The target is a bacterial YCII-related domain-containing protein, possibly represented here by a single domain. Its site consists of one face of a helix and the neighbouring loops, with a largely nonpolar centre and charged residues at the edges.

Target sequence: MPKYIYIYHGGSKPETEAEQQRVMAAWGAWMEDLGPKLADGGAPVGQSKTVTKDGVSDDGGANPISGYSMVEATDHDEAAKMAAGCPILDDGGTVEIAEILPM

The starting design is an 88-residue helical minibinder: SLRKMLEKFIRQLRKLLKDPDISPRNRRLAKRTIRAAKRQLKEMEEAGEENSAVMDRAWLILQAGLMAVVMIARAIRRAKKAKKAANQ

Modelled complex:
């Protein structure tokens, strides 16, 4: 089955304990709903660095990543449909979806 | 509190480490995640919970803990189901 990377961008930090618990519960529930299609639960990431021929900058450009996961889906449209439930969408974030090509 | 949630994930990961069906890869993930959580708890104690940078990092470590617990527990459940099916 084709494999897709979910690259998360943005998302706001919850400021209260109640919001933190709600966010954690929503992520847990969504990951359980993905079930066997969730190939790698992934991780959040910290601040990015960018390396170019001209040096290193301490950012990820205009739209730095905030985390990733990997899923299996029959096609790109199904992977996108599965991502529609991601809690980050309610927190000002987005999910960038690309096929991991079979090598 | 973030402290209590981190402590809960440490306990959950330690319980998963005791399961004989945990894979070597997931054992390493669990241990690494516990170490990060413990280090974060120490930083929170030393810096105080008014330090926003320390609390922002605690939130990231907590999310990593959730992801680890969900994936490892699911992998163990699949391993146990496979063993049960093989015995039928």
């Amino acid at each position: 089955m084709p494999k897709y990377i979910y690259i998360y961008h943005g998302g706001s930090k919850p400021e209260t304990e109640a919001e933190q618990q709600r966010v954690m519960a929503a992520w847990g529930a969504w990951m359980e709903d993905l079930g066997p299609k969730l190939a790698d639960g992934g991780a959040p990431v910290g601040q990015s660095k960018t390396v170019t021929k001209d040096g290193v900058s301490d950012d990820g450009g205009a739209n730095p990543i905030s985390g990733y996961s990997m899923v299996e889906a029959t096609d790109h449209d199904e992977a996108a449909k599965m991502a529609a439930g991601c809690p980050i969408l309610d927190d000002g974030g987005t999910v960038e979806i690309a096929e991991i090509l079979p090598m | 509190s973030l402290r209590k949630m981190l402590e809960k994930f440490i306990r959950q990961l330690r319980k998963l480490l005791k399961d004989p069906d945990i894979s070597p890869r997931n054992r390493r993930l669990a241990k690494r995640t516990i170490r990060a959580a413990k280090r974060q708890l120490k930083e929170m104690e030393e810096a105080g919970e008014e330090n926003s940078a320390v609390m922002d990092r605690a939130w990231l470590i907590l999310q990593a803990g959730l992801m680890a617990v969900v994936m490892i527990a699911r992998a163990i459940r699949r391993a146990k189901k496979a063993k049960k099916a093989a015995n039928q």

The binder's third helix lies along target M24, W27 and M31 and the loop from G35 to G46, while its N-terminus and first helix meet target E17, Q20, Q21 and M24. All structures and outcomes here are computed predictions that no measurement has verified.

## Mutant 1: S1A, M5I, D56L

With S1A, M5I and D56L, the binder's predicted hold on the target loosens greatly compared with the start. Originally, binder S1 hydrogen-bonds to the backbone of target E17, M5 rests against target Q21, and D56 forms a salt bridge with target K13. The mutant cannot be placed reliably, and this comparison does not separate the three effects.

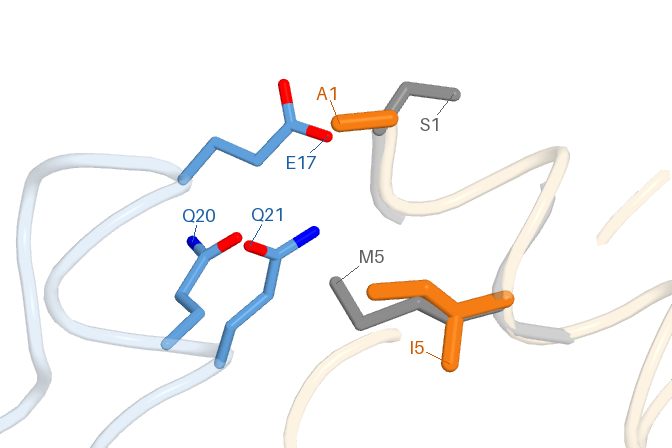
M5I and S1A laid onto the earlier pose, with old side chains gray, new ones orange, and target E17, Q20 and Q21 blue. Each close-up shows one of several predicted models, with close polar atoms joined by dashes; only those that persist from model to model count as bonds in the text.

## Mutant 2: M5D

M5D is expected to impair binding. The methionine against target Q21 becomes a short, charged residue, and no dependable pose emerges. Aspartate may lack the reach and nonpolar surface to cover this part of the target helix.

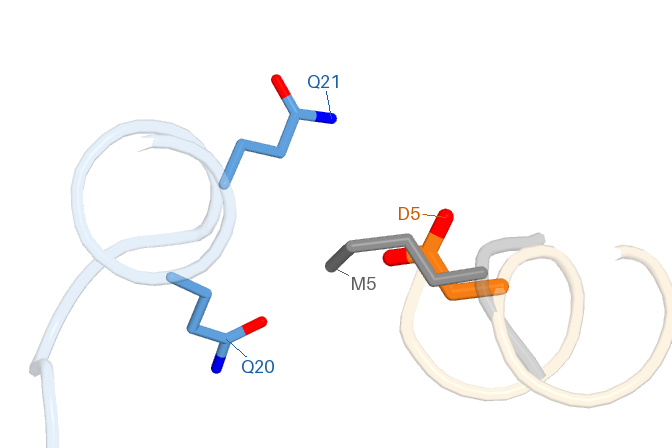
M5D beside target Q20 and Q21.

## Mutant 3: S1K

The S1K variant shows much poorer predicted binding. Its placement is uncertain, but a long, charged lysine seems unlikely to reproduce the small serine's hydrogen bond to the backbone of target E17.

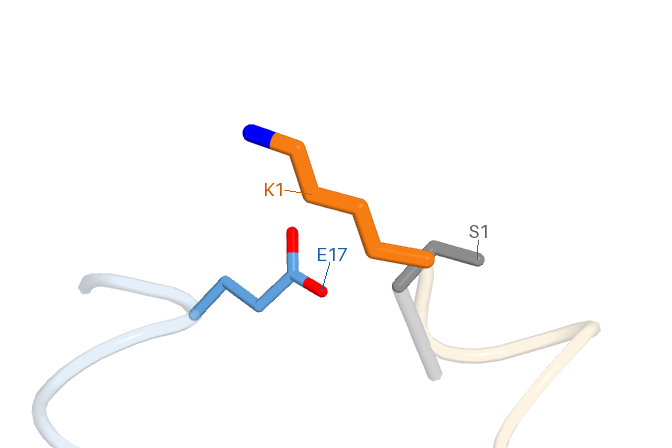
S1K laid onto the earlier pose, near target E17.

## Mutant 4: L60A, L62F, L66F

With L60A, L62F and L66F, the modelled hold loosens sharply. In the third helix, L60 only grazes target P44 to G46 and L62 grazes target M24, whereas L66 sits against target M24, W27 and G28. The rings may crowd the interface, but there is no trustworthy pose and no single mutation can be blamed.

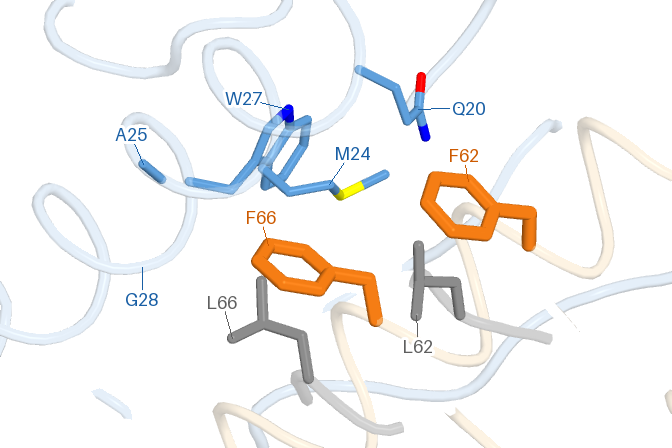
L66F and L62F with target Q20, M24, A25, W27 and G28.

## Mutant 5: L62Y

L62Y is predicted to impair binding. Leucine makes only marginal contact with target M24, and the tyrosine mutant has no clear pose. A bulky ring may be hard to accommodate at this edge.

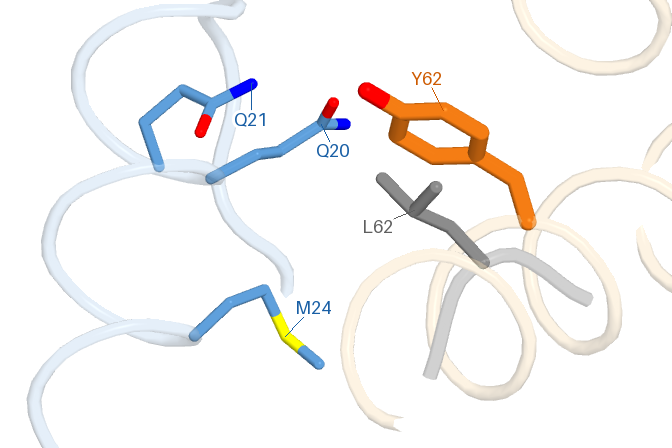
L62Y near target Q20, Q21 and M24.

## Mutant 6: R77E

The R77E variant shows poorer computed binding. Binder R77, late in the third helix, forms a salt bridge with target E32. Reversing its charge plausibly turns attraction into repulsion, although the new arrangement is unresolved.

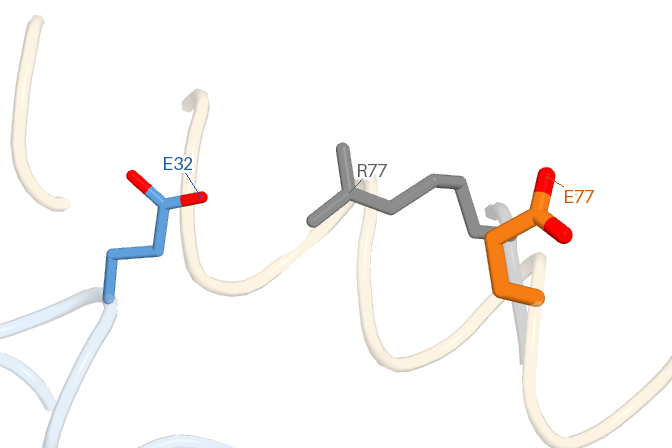
R77E with target E32.

## Mutant 7: D56A

With D56A, the predicted hold becomes far looser. Alanine removes the carboxylate that pairs with target K13, and the binder has no well-defined placement. The salt bridge may anchor the beginning of the third helix.

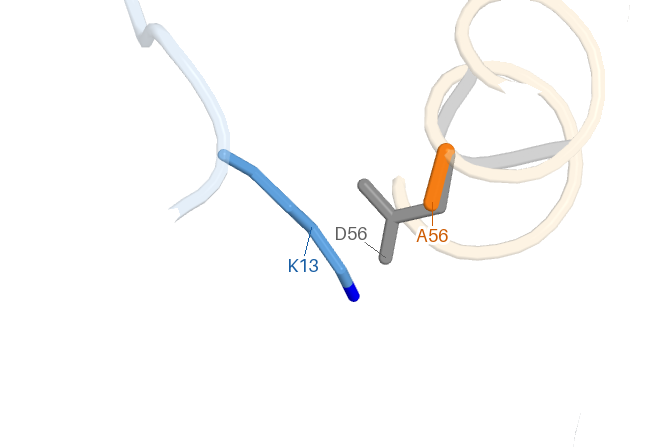
D56A laid onto the earlier pose, near target K13.

## Mutant 8: D56L

D56L is expected to impair binding severely, again leaving the pose uncertain. Leucine is close to aspartate in size, so the missing charge opposite target K13 is the likelier cause. The start remains the best design so far.

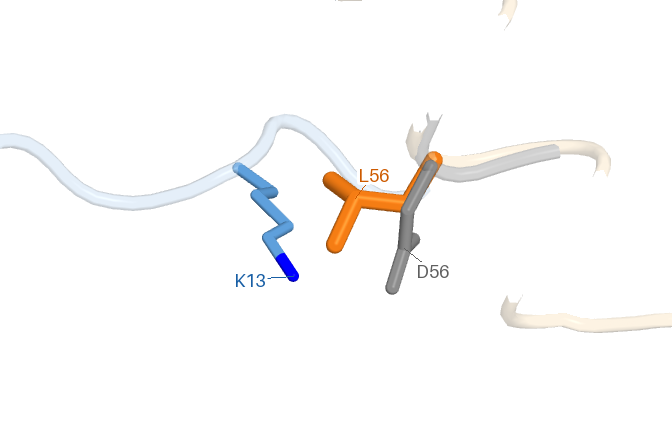
D56L laid onto the earlier pose, beside target K13.

## Mutant 9: Q63M

The Q63M variant shows much better predicted binding. Glutamine, in the middle of the third helix, lies against target P44; methionine meets target W27 instead. A flexible, nonpolar side chain probably suits that aromatic surface better than an amide does. Binder R74 also gains a hydrogen bond to the backbone of target L38. Q63M is carried forward.

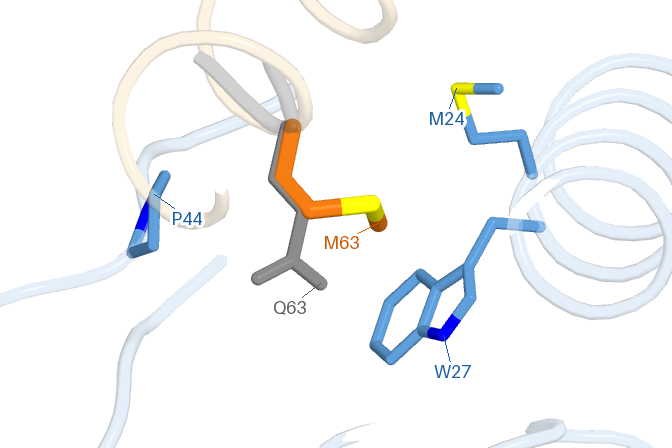
Q63M among target M24, W27 and P44.

## Mutant 10: M71G

With M71G, the modelled hold is about the same as in the best design so far. Methionine covers target L38, D40 and G41, while glycine only brushes L38 and G41. Other contacts fade too, but gains may compensate: binder R25 pairs with target D40, and binder M67 reaches target G41 and G42. The mutation is not kept.

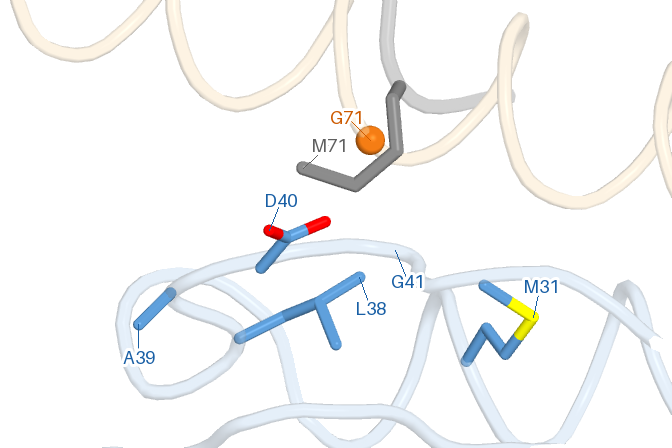
M71G with target M31 and L38 to G41.

## Mutant 11: L2T, W59V, L66I

Together, L2T, W59V and L66I are predicted to impair binding greatly. Binder L2 normally touches target Q20, W59 spans target P14, Q20, V23 and M24, and L66 meets target M24 and W27. No reliable pose results. Valine could hardly cover the tryptophan's patch, but its share of the loss is not isolated.

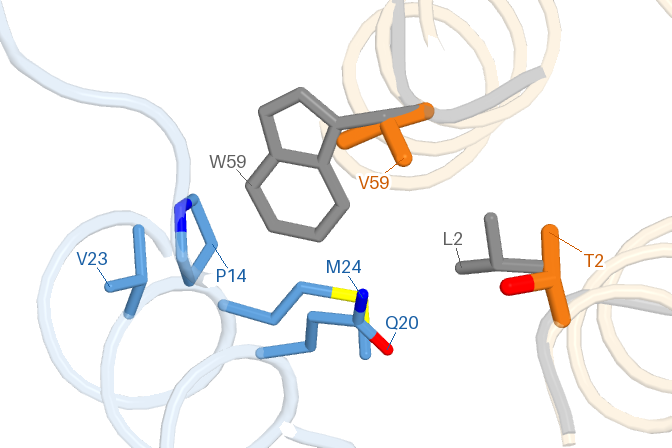
W59V and L2T laid onto the earlier pose, with target P14, Q20, V23 and M24.

## Mutant 12: L66I

The L66I variant shows far poorer computed binding. Isoleucine retains contact with target M24 but loses W27. Binder M71 also leaves target D40, and binder R74 loses its hydrogen bond to target L38. Branching nearer the backbone may change how the helix seats, even though the side chain's size is the same.

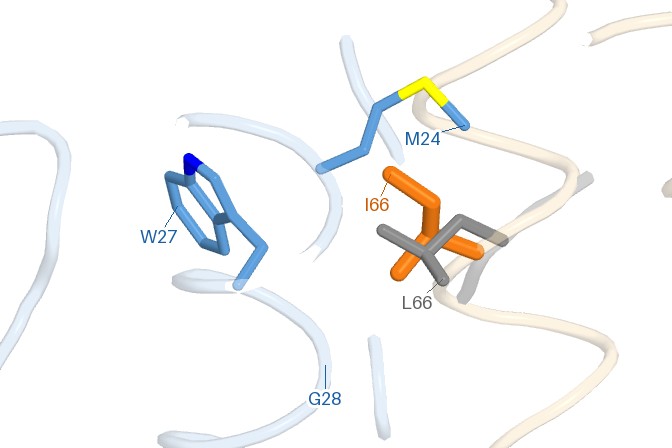
L66I with target M24, W27 and G28.

## Mutant 13: L29K, L62A, R78E

With L29K, L62A and R78E, the predicted hold tightens. Binder positions 29, in the second helix, and 78, in the third, make no steady target contact before or after. Alanine at 62 largely withdraws from target M24, which binder M63 now reaches, while binder M5 loses target E17. Repacking around M24 or the altered surface charge could contribute, but no mutation can be credited alone. All three are carried forward.

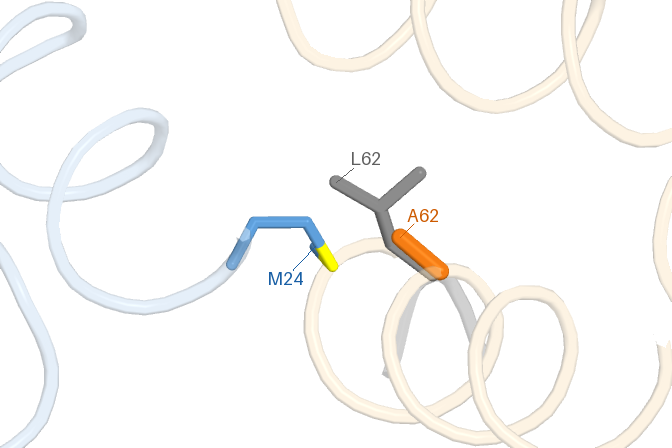
L62A beside target M24.

## Mutant 14: F9Q

F9Q probably makes little difference to modelled binding. The first-helix phenylalanine leans on target M24, which glutamine scarcely reaches, and binder M63 gains contact with target P44. The ring appears dispensable here, but the mutation is not kept.

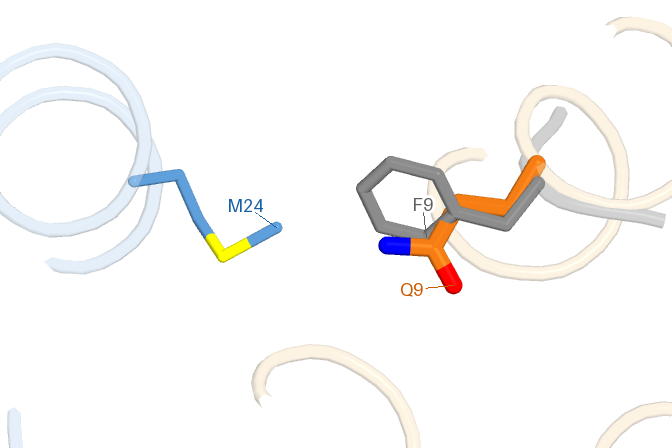
F9Q near target M24.

## Mutant 15: M5Y

The M5Y variant shows essentially unchanged predicted binding. Contact shifts from target Q20 and Q21 to Q21 and M24. Taken with M5D, this suggests that the position accepts large, uncharged side chains of different shapes. Methionine stays.

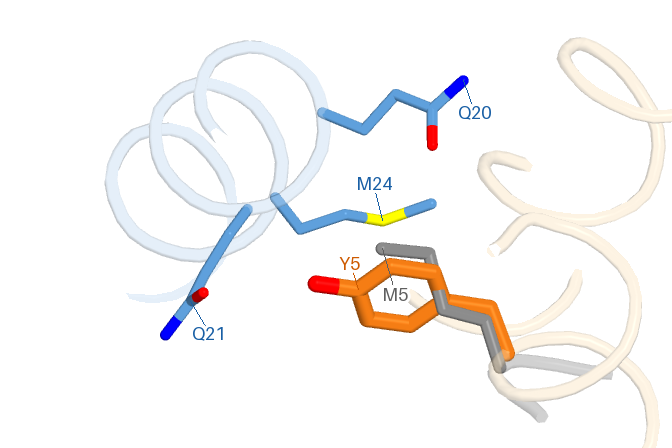
M5Y with target Q20, Q21 and M24.

## Mutant 16: W59R, M63V, R74L

With W59R, M63V and R74L, the computed hold loosens drastically, and the binder's position is uncertain. The mutations put a charge where tryptophan covers target P14, Q20, V23 and M24, shorten the side chain reaching target W27, and remove the group that hydrogen-bonds to the backbone of target G35 and L38. Their separate costs are unknown.

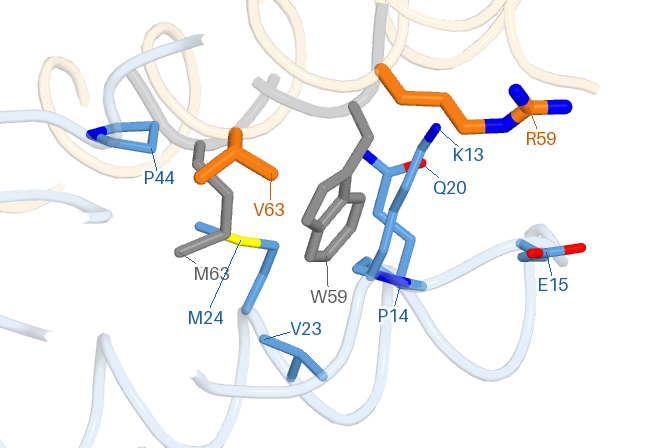
W59R and M63V with target residues including P14, Q20, V23, M24 and P44.

## Mutant 17: D56K, L66A, M71Q

Combining D56K, L66A and M71Q is expected to impair binding severely. Binder K56 loses the salt bridge and hardly meets target K13, while A66 keeps target M24 but loses W27 and G28. Binder Q71 gives up target L38, retains D40 and hydrogen-bonds to the G41 backbone. Earlier single mutants make positions 56 and 66 the likeliest sources of the loss.

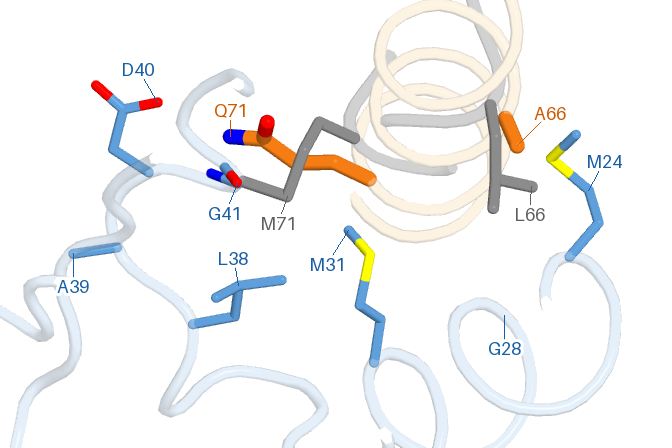
M71Q and L66A with target M24, G28, M31 and L38 to G41.

## Mutant 18: R74Y

The R74Y variant shows poorer predicted binding. Tyrosine lies against target G35 and P36 but lacks arginine's hydrogen bonds to the G35 and L38 backbone. The ring's contacts apparently do not repay that loss, even with a new salt bridge between binder K29 and target D40.

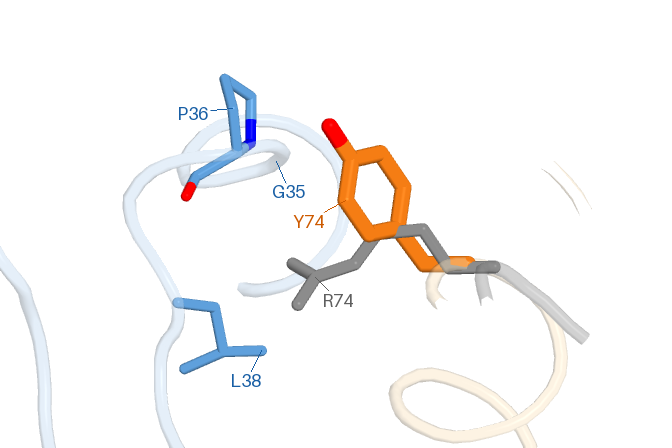
R74Y beside target G35, P36 and L38.

## Mutant 19: R74I

With R74I, the modelled hold tightens. Isoleucine also forgoes the hydrogen bonds, so they are not essential, and it settles against target E32 and G35. Binder V70 gains target E32, binder E78 gains target P36, and binder M67 trades target W27 and P44 for G42. A compact nonpolar side chain may fit the end of the target helix better than arginine or tyrosine. R74I is kept.

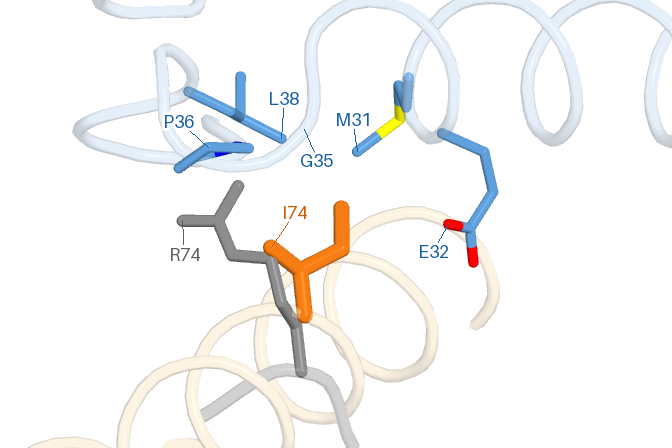
R74I with target M31, E32, G35, P36 and L38.

## The resulting design

The best design overall carries L29K, L62A, Q63M, R74I and R78E. It has a confidently modelled interface and is predicted to bind far better than the start.

Final sequence: SLRKMLEKFIRQLRKLLKDPDISPRNRRKAKRTIRAAKRQLKEMEEAGEENSAVMDRAWLIAMAGLMAVVMIAIAIREAKKAKKAANQ

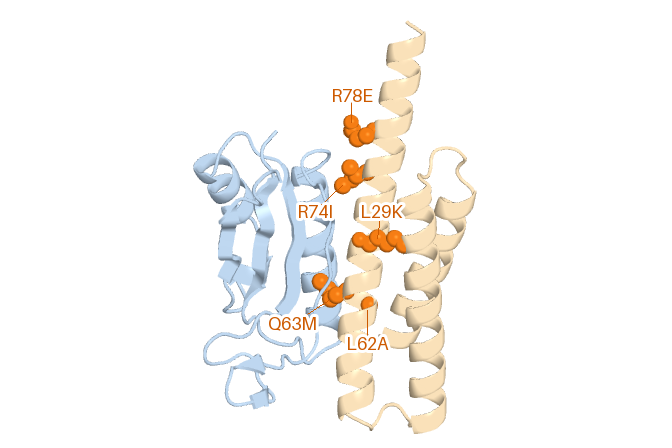
The final complex, with the target pale blue, the binder pale orange and side chains that differ from the start as orange spheres.

## What this target wants

The predictions favor a helix with a closely fitted nonpolar face. Methionine at binder position 63 and leucine at 66 cover target M24 and W27, and isoleucine at 74 meets target E32 and G35. Binder W59 covers a broad patch, although it is only changed alongside other residues. Binder A64, M67 and V70 add contacts but are untested.

Around that face, the predictions favor matched polar partners: binder D56 for target K13, binder R77 for target E32, and binder S1 for the backbone of target E17. There is more freedom at binder positions 5, 9 and 71, which tolerate tyrosine, glutamine and glycine respectively. The binder changes to avoid are loss of the acid at 56, an acid at 5 or 77, lysine at 1, isoleucine at 66, and tyrosine at 62 or 74.